The target is an RsaL-like HTH domain-containing protein from Pseudomonadota.

Target sequence: MSKLPAPGKKQPKPSLGNIKAVRLARGENQMQFWSRLGVTQSGGSRYEAGRGIPQPTGILAMLYLTGAIDDAALAKAKKAAKA

Starting nanobody, numbered sequentially along the chain: QVQLQESGGGLVQAGDSLRLSCAASGRTSSSIVLGWFRQAPGKEREFVAASLSSGLISDSVKGRFTISRNNAKNTVYLQMNSLKPEDTAVYYCVAFVFDLGDDGSVKDAYAYWGQGTQVTVSS

A model of the two together, with the target as the first chain:
């Protein structure tokens, strides 16, 4: 989905240090962005306000934002976790 | 900053094996995830593998490729067996680096990319 940075360049993106900016650059509201990662809207709002992101959530976000996993994989994993 | 050095690419025939290496240097920590993406001509870069605790492998190469890591050297290896012409691509190493707070939460995270190494598989 998203276009990755040019290889061989200093490209620290995506970055989680200002995750609100990451969401806004994607044109998504908090529910759209955070629910795909298994995070409630209120939880996501607190992360955007500076609450520390748990390491598992940060890893999942980086895997998604870099394209290592896609929306279909996330949806399948969320369904499996409910079963 | 993290610098990534890939090696091991080359021209091989279908059915051959290759092993790619990627050494990470600079600000490295136990909170770094190393992995591989590839980009074929005219296609978008796609995920290949990441060295998590049990290794994450793309379905397109599962059973043929394996990933391993030497933590002491901060080096990840991609073993590519039974190569096919479809595997022809530039293979990029990636490092996901997590800056953690004292409570173990993520303060920030970054992705660093290598220059890539060309793998060409002829029939």
């Amino acid at each position: 989905m998203s276009k990755l940075p040019a290889p061989g360049k200093k490209q620290p993106k995506p970055s989680l240090g200002n995750i609100k900016a990451v969401r806004l650059a994607r044109g998504e509201n908090q529910m759209q962005f955070w629910s795909r990662l298994g995070v409630t809207q209120s939880g996501g709002s607190r992360y955007e306000a500076g609450r520390g992101i748990p390491q598992p959530t940060g890893i999942l976000a980086m895997l998604y934002l870099t394209g290592a996993i896609d929306d279909a994989a996330l949806a399948k994993a969320k369904k499996a976790a409910k079963a | 900053q993290v610098q990534l050095q890939e090696s091991g690419g080359g021209l091989v025939q279908a059915g051959d094996s290759l092993r790619l290496s990627c050494a990470a240097s600079g600000r490295t920590s136990s909170s770094i995830v190393l992995g591989w993406f590839r980009q074929a001509p005219g296609k978008e870069r796609e995920f290949v593998a990441a060295s998590l605790s049990s290794g994450l492998i793309s379905d397109s190469v599962k059973g043929r490729f394996t990933i391993s890591r030497n933590n002491a050297k901060n080096t990840v290896y991609l073993q590519m067996n039974s190569l096919k012409p479809e595997d022809t691509a530039v293979y990029y190493c990636v490092a996901f680096v997590f800056d953690l707070g004292d409570d173990g939460s993520v303060k920030d995270a970054y992705a660093y990319w290598g220059q890539g190494t060309q793998v060409t598989v002829s029939s």

All structures and binding outcomes here are computed predictions, and none has been measured experimentally.

## Step 1: D108W/A109I

With D108W/A109I in the binder's CDR3, predicted affinity falls steeply. In the starting design, Asp108 hydrogen-bonds to the target's Ser15 and to the backbone of Leu16 and Gly17, while Ala109 rests against target Leu16 and Met62. The mutant cannot be placed reliably on the target. Losing a hydrogen-bond acceptor and crowding the loop are both plausible causes, and the two mutations are dropped.

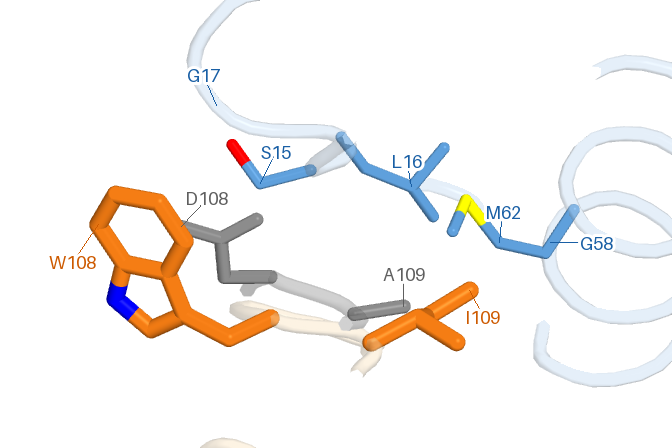
D108W/A109I beside target Ser15, Leu16, Gly17, Gly58 and Met62, with old side chains gray, new ones orange and target residues blue. In every panel, a dashed line is a polar contact in that particular model; some don't hold up in repeat predictions, and the text doesn't count them.

## Step 2: L100G/D108T

The CDR3 pair L100G/D108T ranks far worse than the starting design, again without a dependable pose. Glycine removes the side chain that lies against target Gln55. Threonine is polar, but it is uncharged and probably cannot reproduce the way Asp108 holds the target backbone. Either loss could be responsible, and neither mutation is kept.

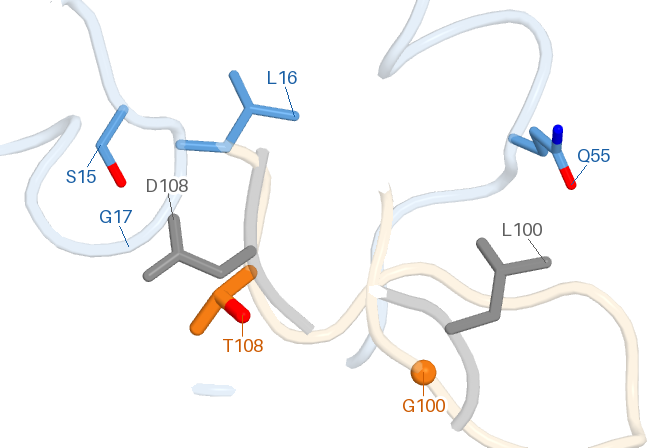
L100G/D108T with target Ser15, Leu16, Gly17 and Gln55.

## Step 3: F96W

F96W, at the base of CDR3, is predicted to be highly advantageous. Phe96 touches Leu63 and Thr66 on the target's helix. Trp96 keeps both, extends to Met62 and Ala68, and hydrogen-bonds to Thr66. The indole seems well matched to this largely nonpolar patch, offering a broader face and an NH donor that phenylalanine lacks. Binder Tyr110 and Tyr112 also gain contacts, with target Ser15 and Pro12 respectively. This variant becomes the parent sequence.

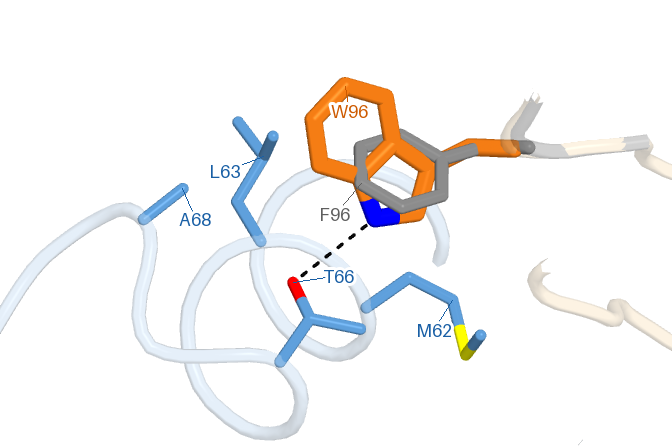
F96W with target Met62, Leu63, Thr66 and Ala68.

## Step 4: A109N

On its own, A109N is predicted to be severely damaging. In the parent sequence, the backbone of Ala109 hydrogen-bonds to target Ser15 and Leu16, and its methyl group meets Leu16 and Met62. With asparagine, no trustworthy pose emerges. A larger, polar group probably fits poorly against these hydrophobic residues while the backbone is held so close. Alanine stays.

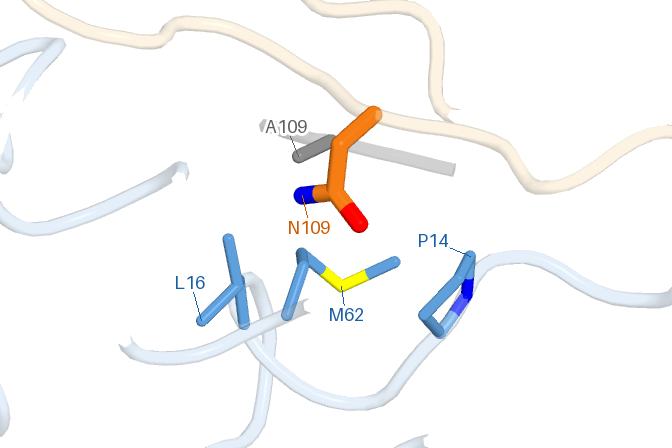
A109N with target Pro14, Leu16 and Met62.

## Step 5: W96F/A111N

W96F/A111N is far inferior to the parent sequence by the score. Restoring phenylalanine gives up the Thr66 hydrogen bond and the Ala68 contact, while CDR3 position 111 only grazes the target as either alanine or asparagine. Binder Gly104 also loses its backbone hydrogen bond to target Gln55. Given step 3, the reversion could explain much of the drop, leaving asparagine's role uncertain. Both mutations are discarded.

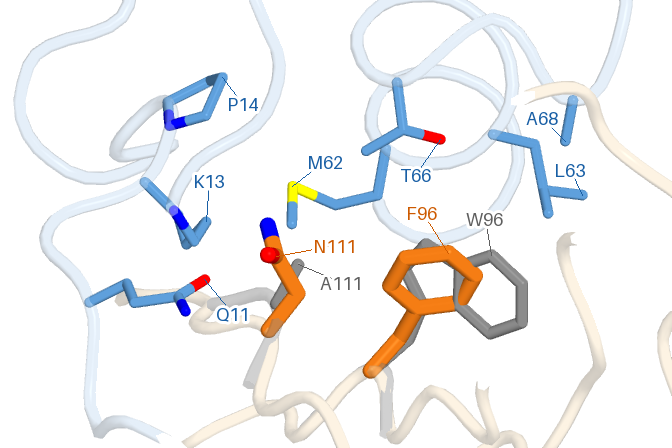
W96F/A111N with target Gln11, Lys13, Pro14, Met62, Leu63, Thr66 and Ala68.

## Step 6: W96F/Y110T

Predicted affinity falls with W96F/Y110T. Position 96 again loses its hydrogen bond and its reach to Ala68. Further along CDR3, Tyr110 lies against target Pro12 and Ser15, whereas the shorter threonine touches Lys13 instead. The reversion alone could account for the decline, so this step does not show that tyrosine is required. The parent sequence is unchanged.

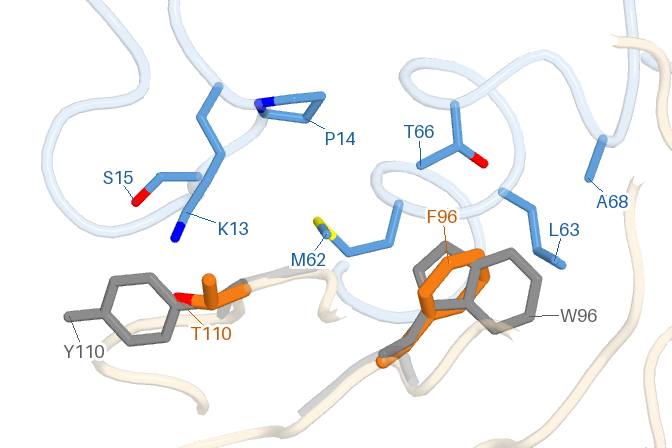
W96F/Y110T with target Lys13, Pro14, Ser15, Met62, Leu63, Thr66 and Ala68.

## Step 7: F98Y

F98Y is predicted to be tolerated, ranking about level with the parent sequence. In CDR3, Phe98 covers Gly58, Ile59 and Met62 on the target helix. Tyrosine keeps the latter two and forms no hydrogen bond to the target. The ring appears to do the work on this nonpolar surface, with nothing gained from the hydroxyl, and phenylalanine is retained.

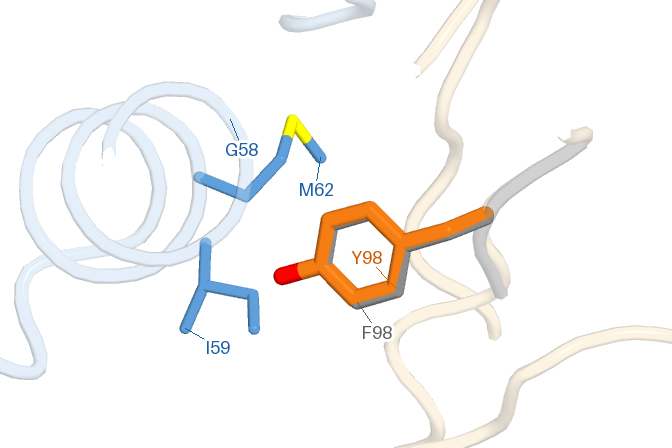
F98Y with target Gly58, Ile59 and Met62.

## Step 8: D108P

The single mutation D108P makes predicted affinity fall sharply. Aspartate's hydrogen bonds to target Ser15, Leu16 and Gly17 disappear, and proline finds no lasting contact. Binder Gly104 also loses its bond to Gln55, and Val106 its packing against Ile53. This supports a role for aspartate as an anchor, although proline may additionally distort CDR3. Asp108 remains.

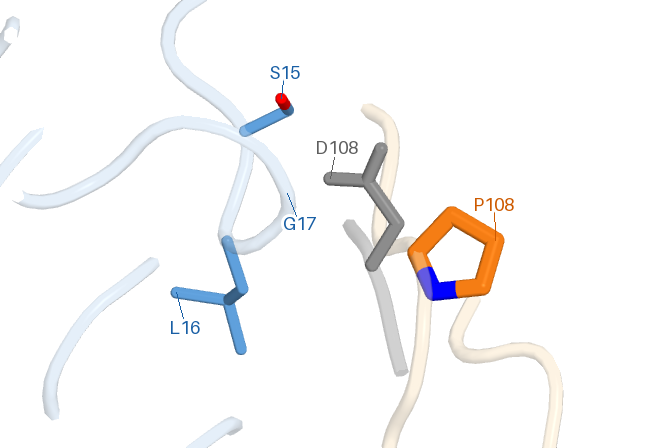
D108P with target Ser15, Leu16 and Gly17.

## Step 9: A109W/A111N

A109W/A111N ranks much worse than the parent sequence. Trp109 still touches target Leu16 and Met62, but the backbone hydrogen bonds to Ser15 and Leu16 are gone, as is the one from binder Gly104 to Gln55. Asn111 remains at the fringe of the interface. The bulky indole may push the two backbones apart, though its effect cannot be separated from asparagine's. Neither is carried forward.

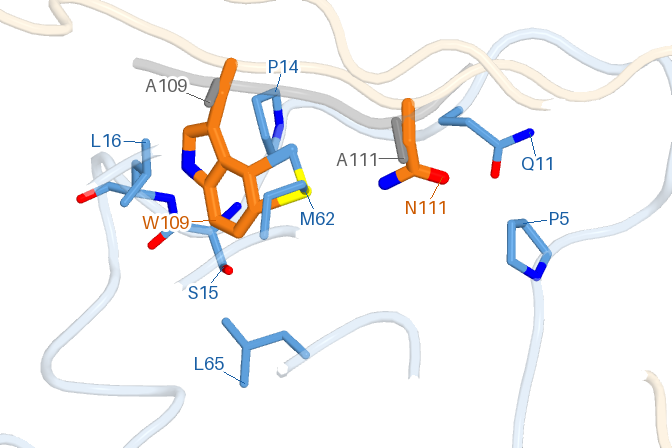
A109W/A111N with target Pro5, Gln11, Pro14, Ser15, Leu16, Met62 and Leu65.

## Step 10: G101Y/V106I

Predicted affinity rises with the CDR3 pair G101Y/V106I. Gly101 has no stable contact, whereas Tyr101 lies against target Gly52 and hydrogen-bonds to the backbone of Gly50. Glycines leave the backbone exposed, which may suit a flat ring with a polar tip. Ile106 preserves valine's backbone hydrogen bond with target Ile53 and its packing on Ile53 and Gln55, and adds Gly58, which binder Phe98 stops touching. Either mutation may contribute, and both enter the parent sequence.

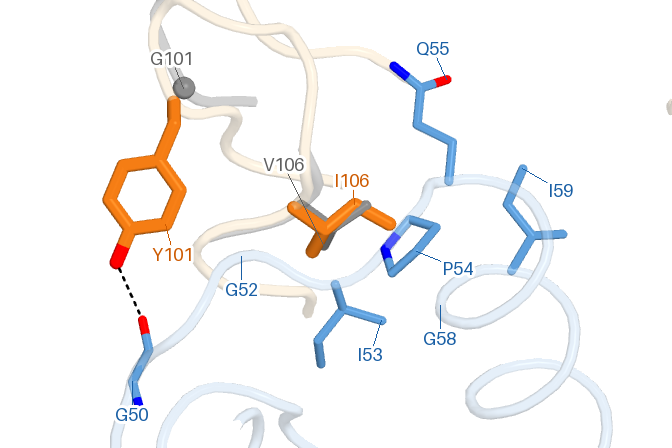
G101Y/V106I with target Gly50, Gly52, Ile53, Pro54, Gln55, Gly58 and Ile59.

## Step 11: L52F/Y101S

L52F/Y101S is inferior by the score. In the binder's CDR2, Leu52 only brushes target Leu63, while phenylalanine settles against both Ile59 and Leu63. Ser101, however, loses tyrosine's contacts with target Gly50 and Gly52, presumably because it is too short. That loss may outweigh the added packing, but L52F is not tested alone. Both are set aside.

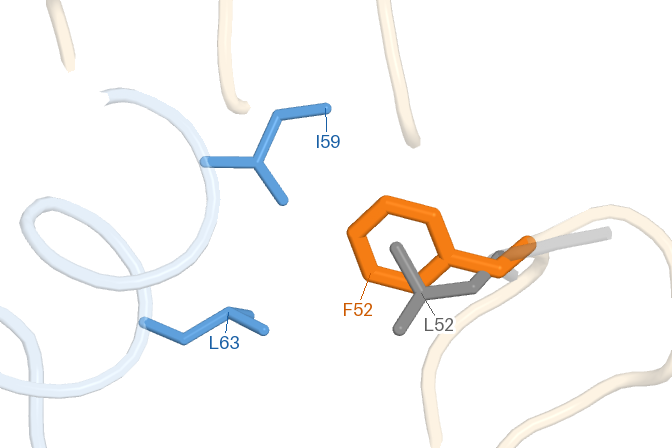
L52F with target Ile59 and Leu63.

## Step 12: Y101L/I106M

The pair Y101L/I106M is predicted to be damaging. Leu101 cannot make the hydrogen bond to target Gly50 and hardly reaches Gly52. Met106 retains isoleucine's contacts and adds target Leu16 and Ile59, while binder Asp108 loses its Ser15 bond and its packing on Gly17. As in step 11, extra hydrophobic contact accompanies a decline when Tyr101 is removed, which suggests that the tyrosine matters. The parent sequence stands.

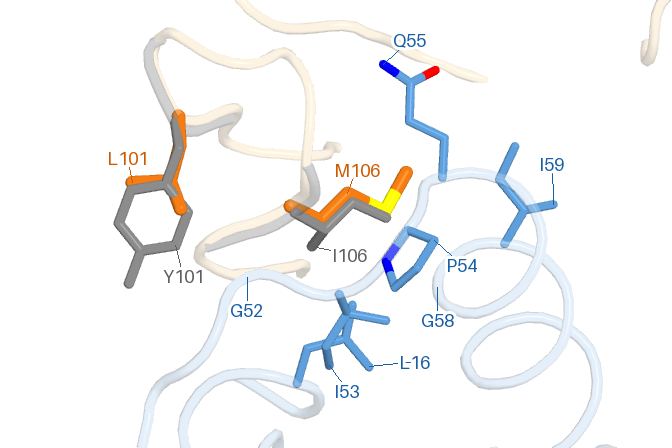
Y101L/I106M with target Leu16, Gly52, Ile53, Pro54, Gln55, Gly58 and Ile59.

## Step 13: K107T/A111K

With K107T/A111K in CDR3, the design ranks worse. Position 107 skims target Gly17 both before and after. Lys111 reaches target Thr66 more firmly than alanine does, but binder Ala109 loses its backbone hydrogen bond with Leu16. A long side chain at 111 might displace the loop, although these contacts do not establish the cause. Neither mutation is adopted.

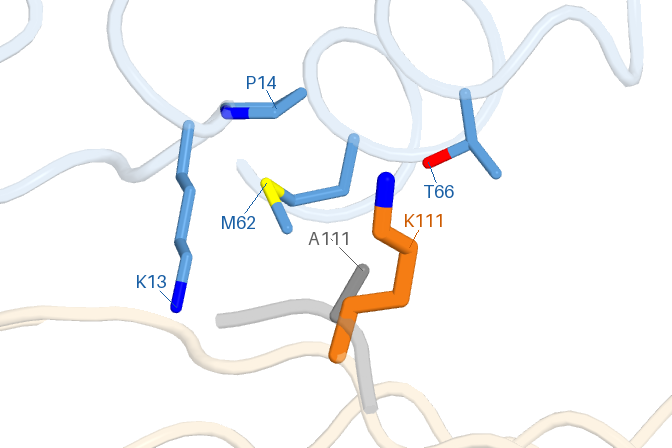
A111K with target Lys13, Pro14, Met62 and Thr66.

## Step 14: S105T/I106V

S105T/I106V leaves predicted affinity about the same. In CDR3, Thr105 adds target Ile53 to serine's contact with Gly52. Val106 keeps the backbone bond to Ile53 but gives up Gly58, which binder Phe98 regains. Unless threonine is compensating, valine serves about as well as isoleucine, hinting that Tyr101 supplies most of the gain in step 10. Ser105 and Ile106 stay.

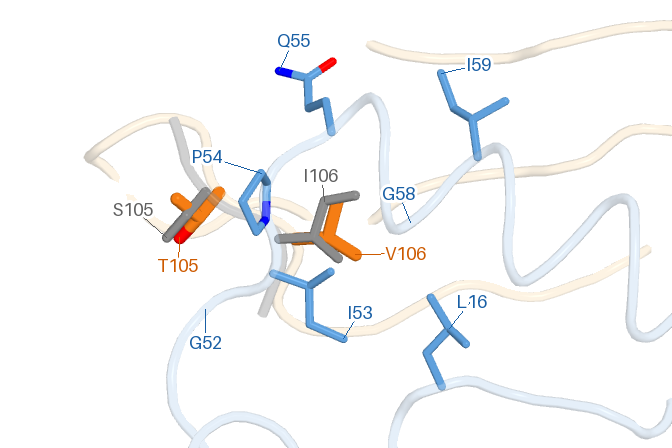
S105T/I106V with target Leu16, Gly52, Ile53, Pro54, Gln55, Gly58 and Ile59.

## Step 15: S105N/Y112F

The combination S105N/Y112F is predicted to be tolerated, with no clear change in rank. Asn105 touches target Gly52 and Ile53, as threonine does. At the end of CDR3, Tyr112 rests on target Pro12, while phenylalanine leaves it and only grazes Lys10. Both positions appear permissive, though small opposing effects could cancel. The parent sequence is retained.

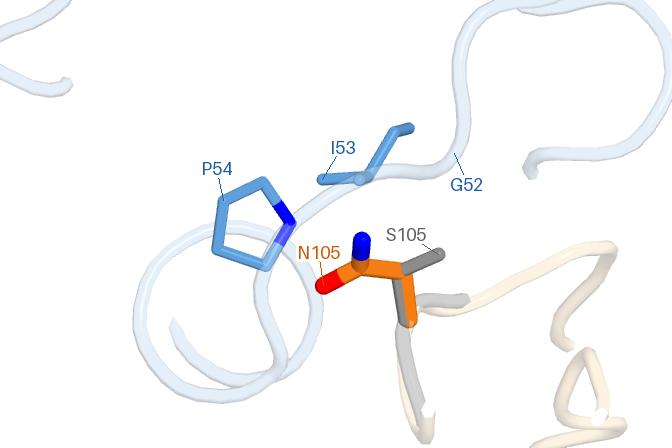
S105N with target Gly52, Ile53 and Pro54.

## Step 16: A109G/Y112E

A109G/Y112E is superior to the parent sequence by the score. Gly109 keeps the backbone hydrogen bond with target Leu16 but sheds alanine's packing on Leu16 and Met62, and binder Phe98 gains Leu16 and Gly58. Glu112 gives up target Pro12 without finding a steady partner, and binder Asp108 loses its Ser15 bond.

The contacts do not readily explain the gain. Glycine may make room for Phe98, or glutamate may benefit from long-range attraction to the target's lysine-rich N-terminal stretch. Both mutations are kept, with neither singled out.

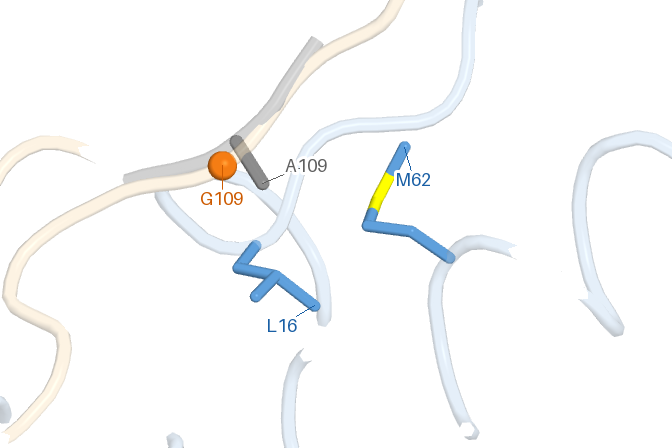
A109G with target Leu16 and Met62.

## The resulting design

The best design overall carries F96W/G101Y/V106I/A109G/Y112E. It ranks far better than the starting nanobody, and its interface is predicted with confidence.

Final sequence: QVQLQESGGGLVQAGDSLRLSCAASGRTSSSIVLGWFRQAPGKEREFVAASLSSGLISDSVKGRFTISRNNAKNTVYLQMNSLKPEDTAVYYCVAWVFDLYDDGSIKDGYAEWGQGTQVTVSS

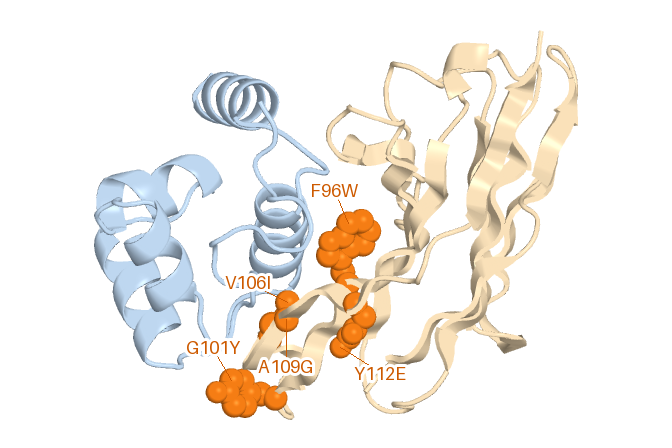
The whole final complex, with the target pale blue, the binder pale orange and side chains that differ from the start as orange spheres.

## What the predictions favor

On the target's helix from Gly58 to Thr66, the predictions favor aromatic side chains. Tryptophan at binder position 96 has the clearest support, covering Met62, Leu63 and neighboring Ala68 while hydrogen-bonding to Thr66. Position 98 accepts phenylalanine or tyrosine. Framework residues Phe37, Phe47 and Trp113, never varied here, complete the packing around target Thr66 to Ala68.

Along the target's Gly50 to Gln55 stretch, the favored arrangement is tyrosine at binder 101, reaching the exposed backbone, and isoleucine or valine at 106, pairing backbones with Ile53. Position 105 appears to accept serine, threonine or asparagine.

At target Leu16 and Gly17, the predictions favor aspartate at binder 108 and glycine or alanine at 109, probably because these allow close hydrogen bonding to the backbone. The bond from Asp108 to Ser15 seems dispensable, as does an aromatic ring at 112, where the best design has glutamate.

The changes to avoid are replacing Trp96, Tyr101 or Asp108 and enlarging position 109. Larger residues at 111 also accompany poorer rankings, though always alongside another mutation. Added packing is unlikely to improve predicted affinity if it costs the hydrogen bonds that hold CDR3 against the target's loops.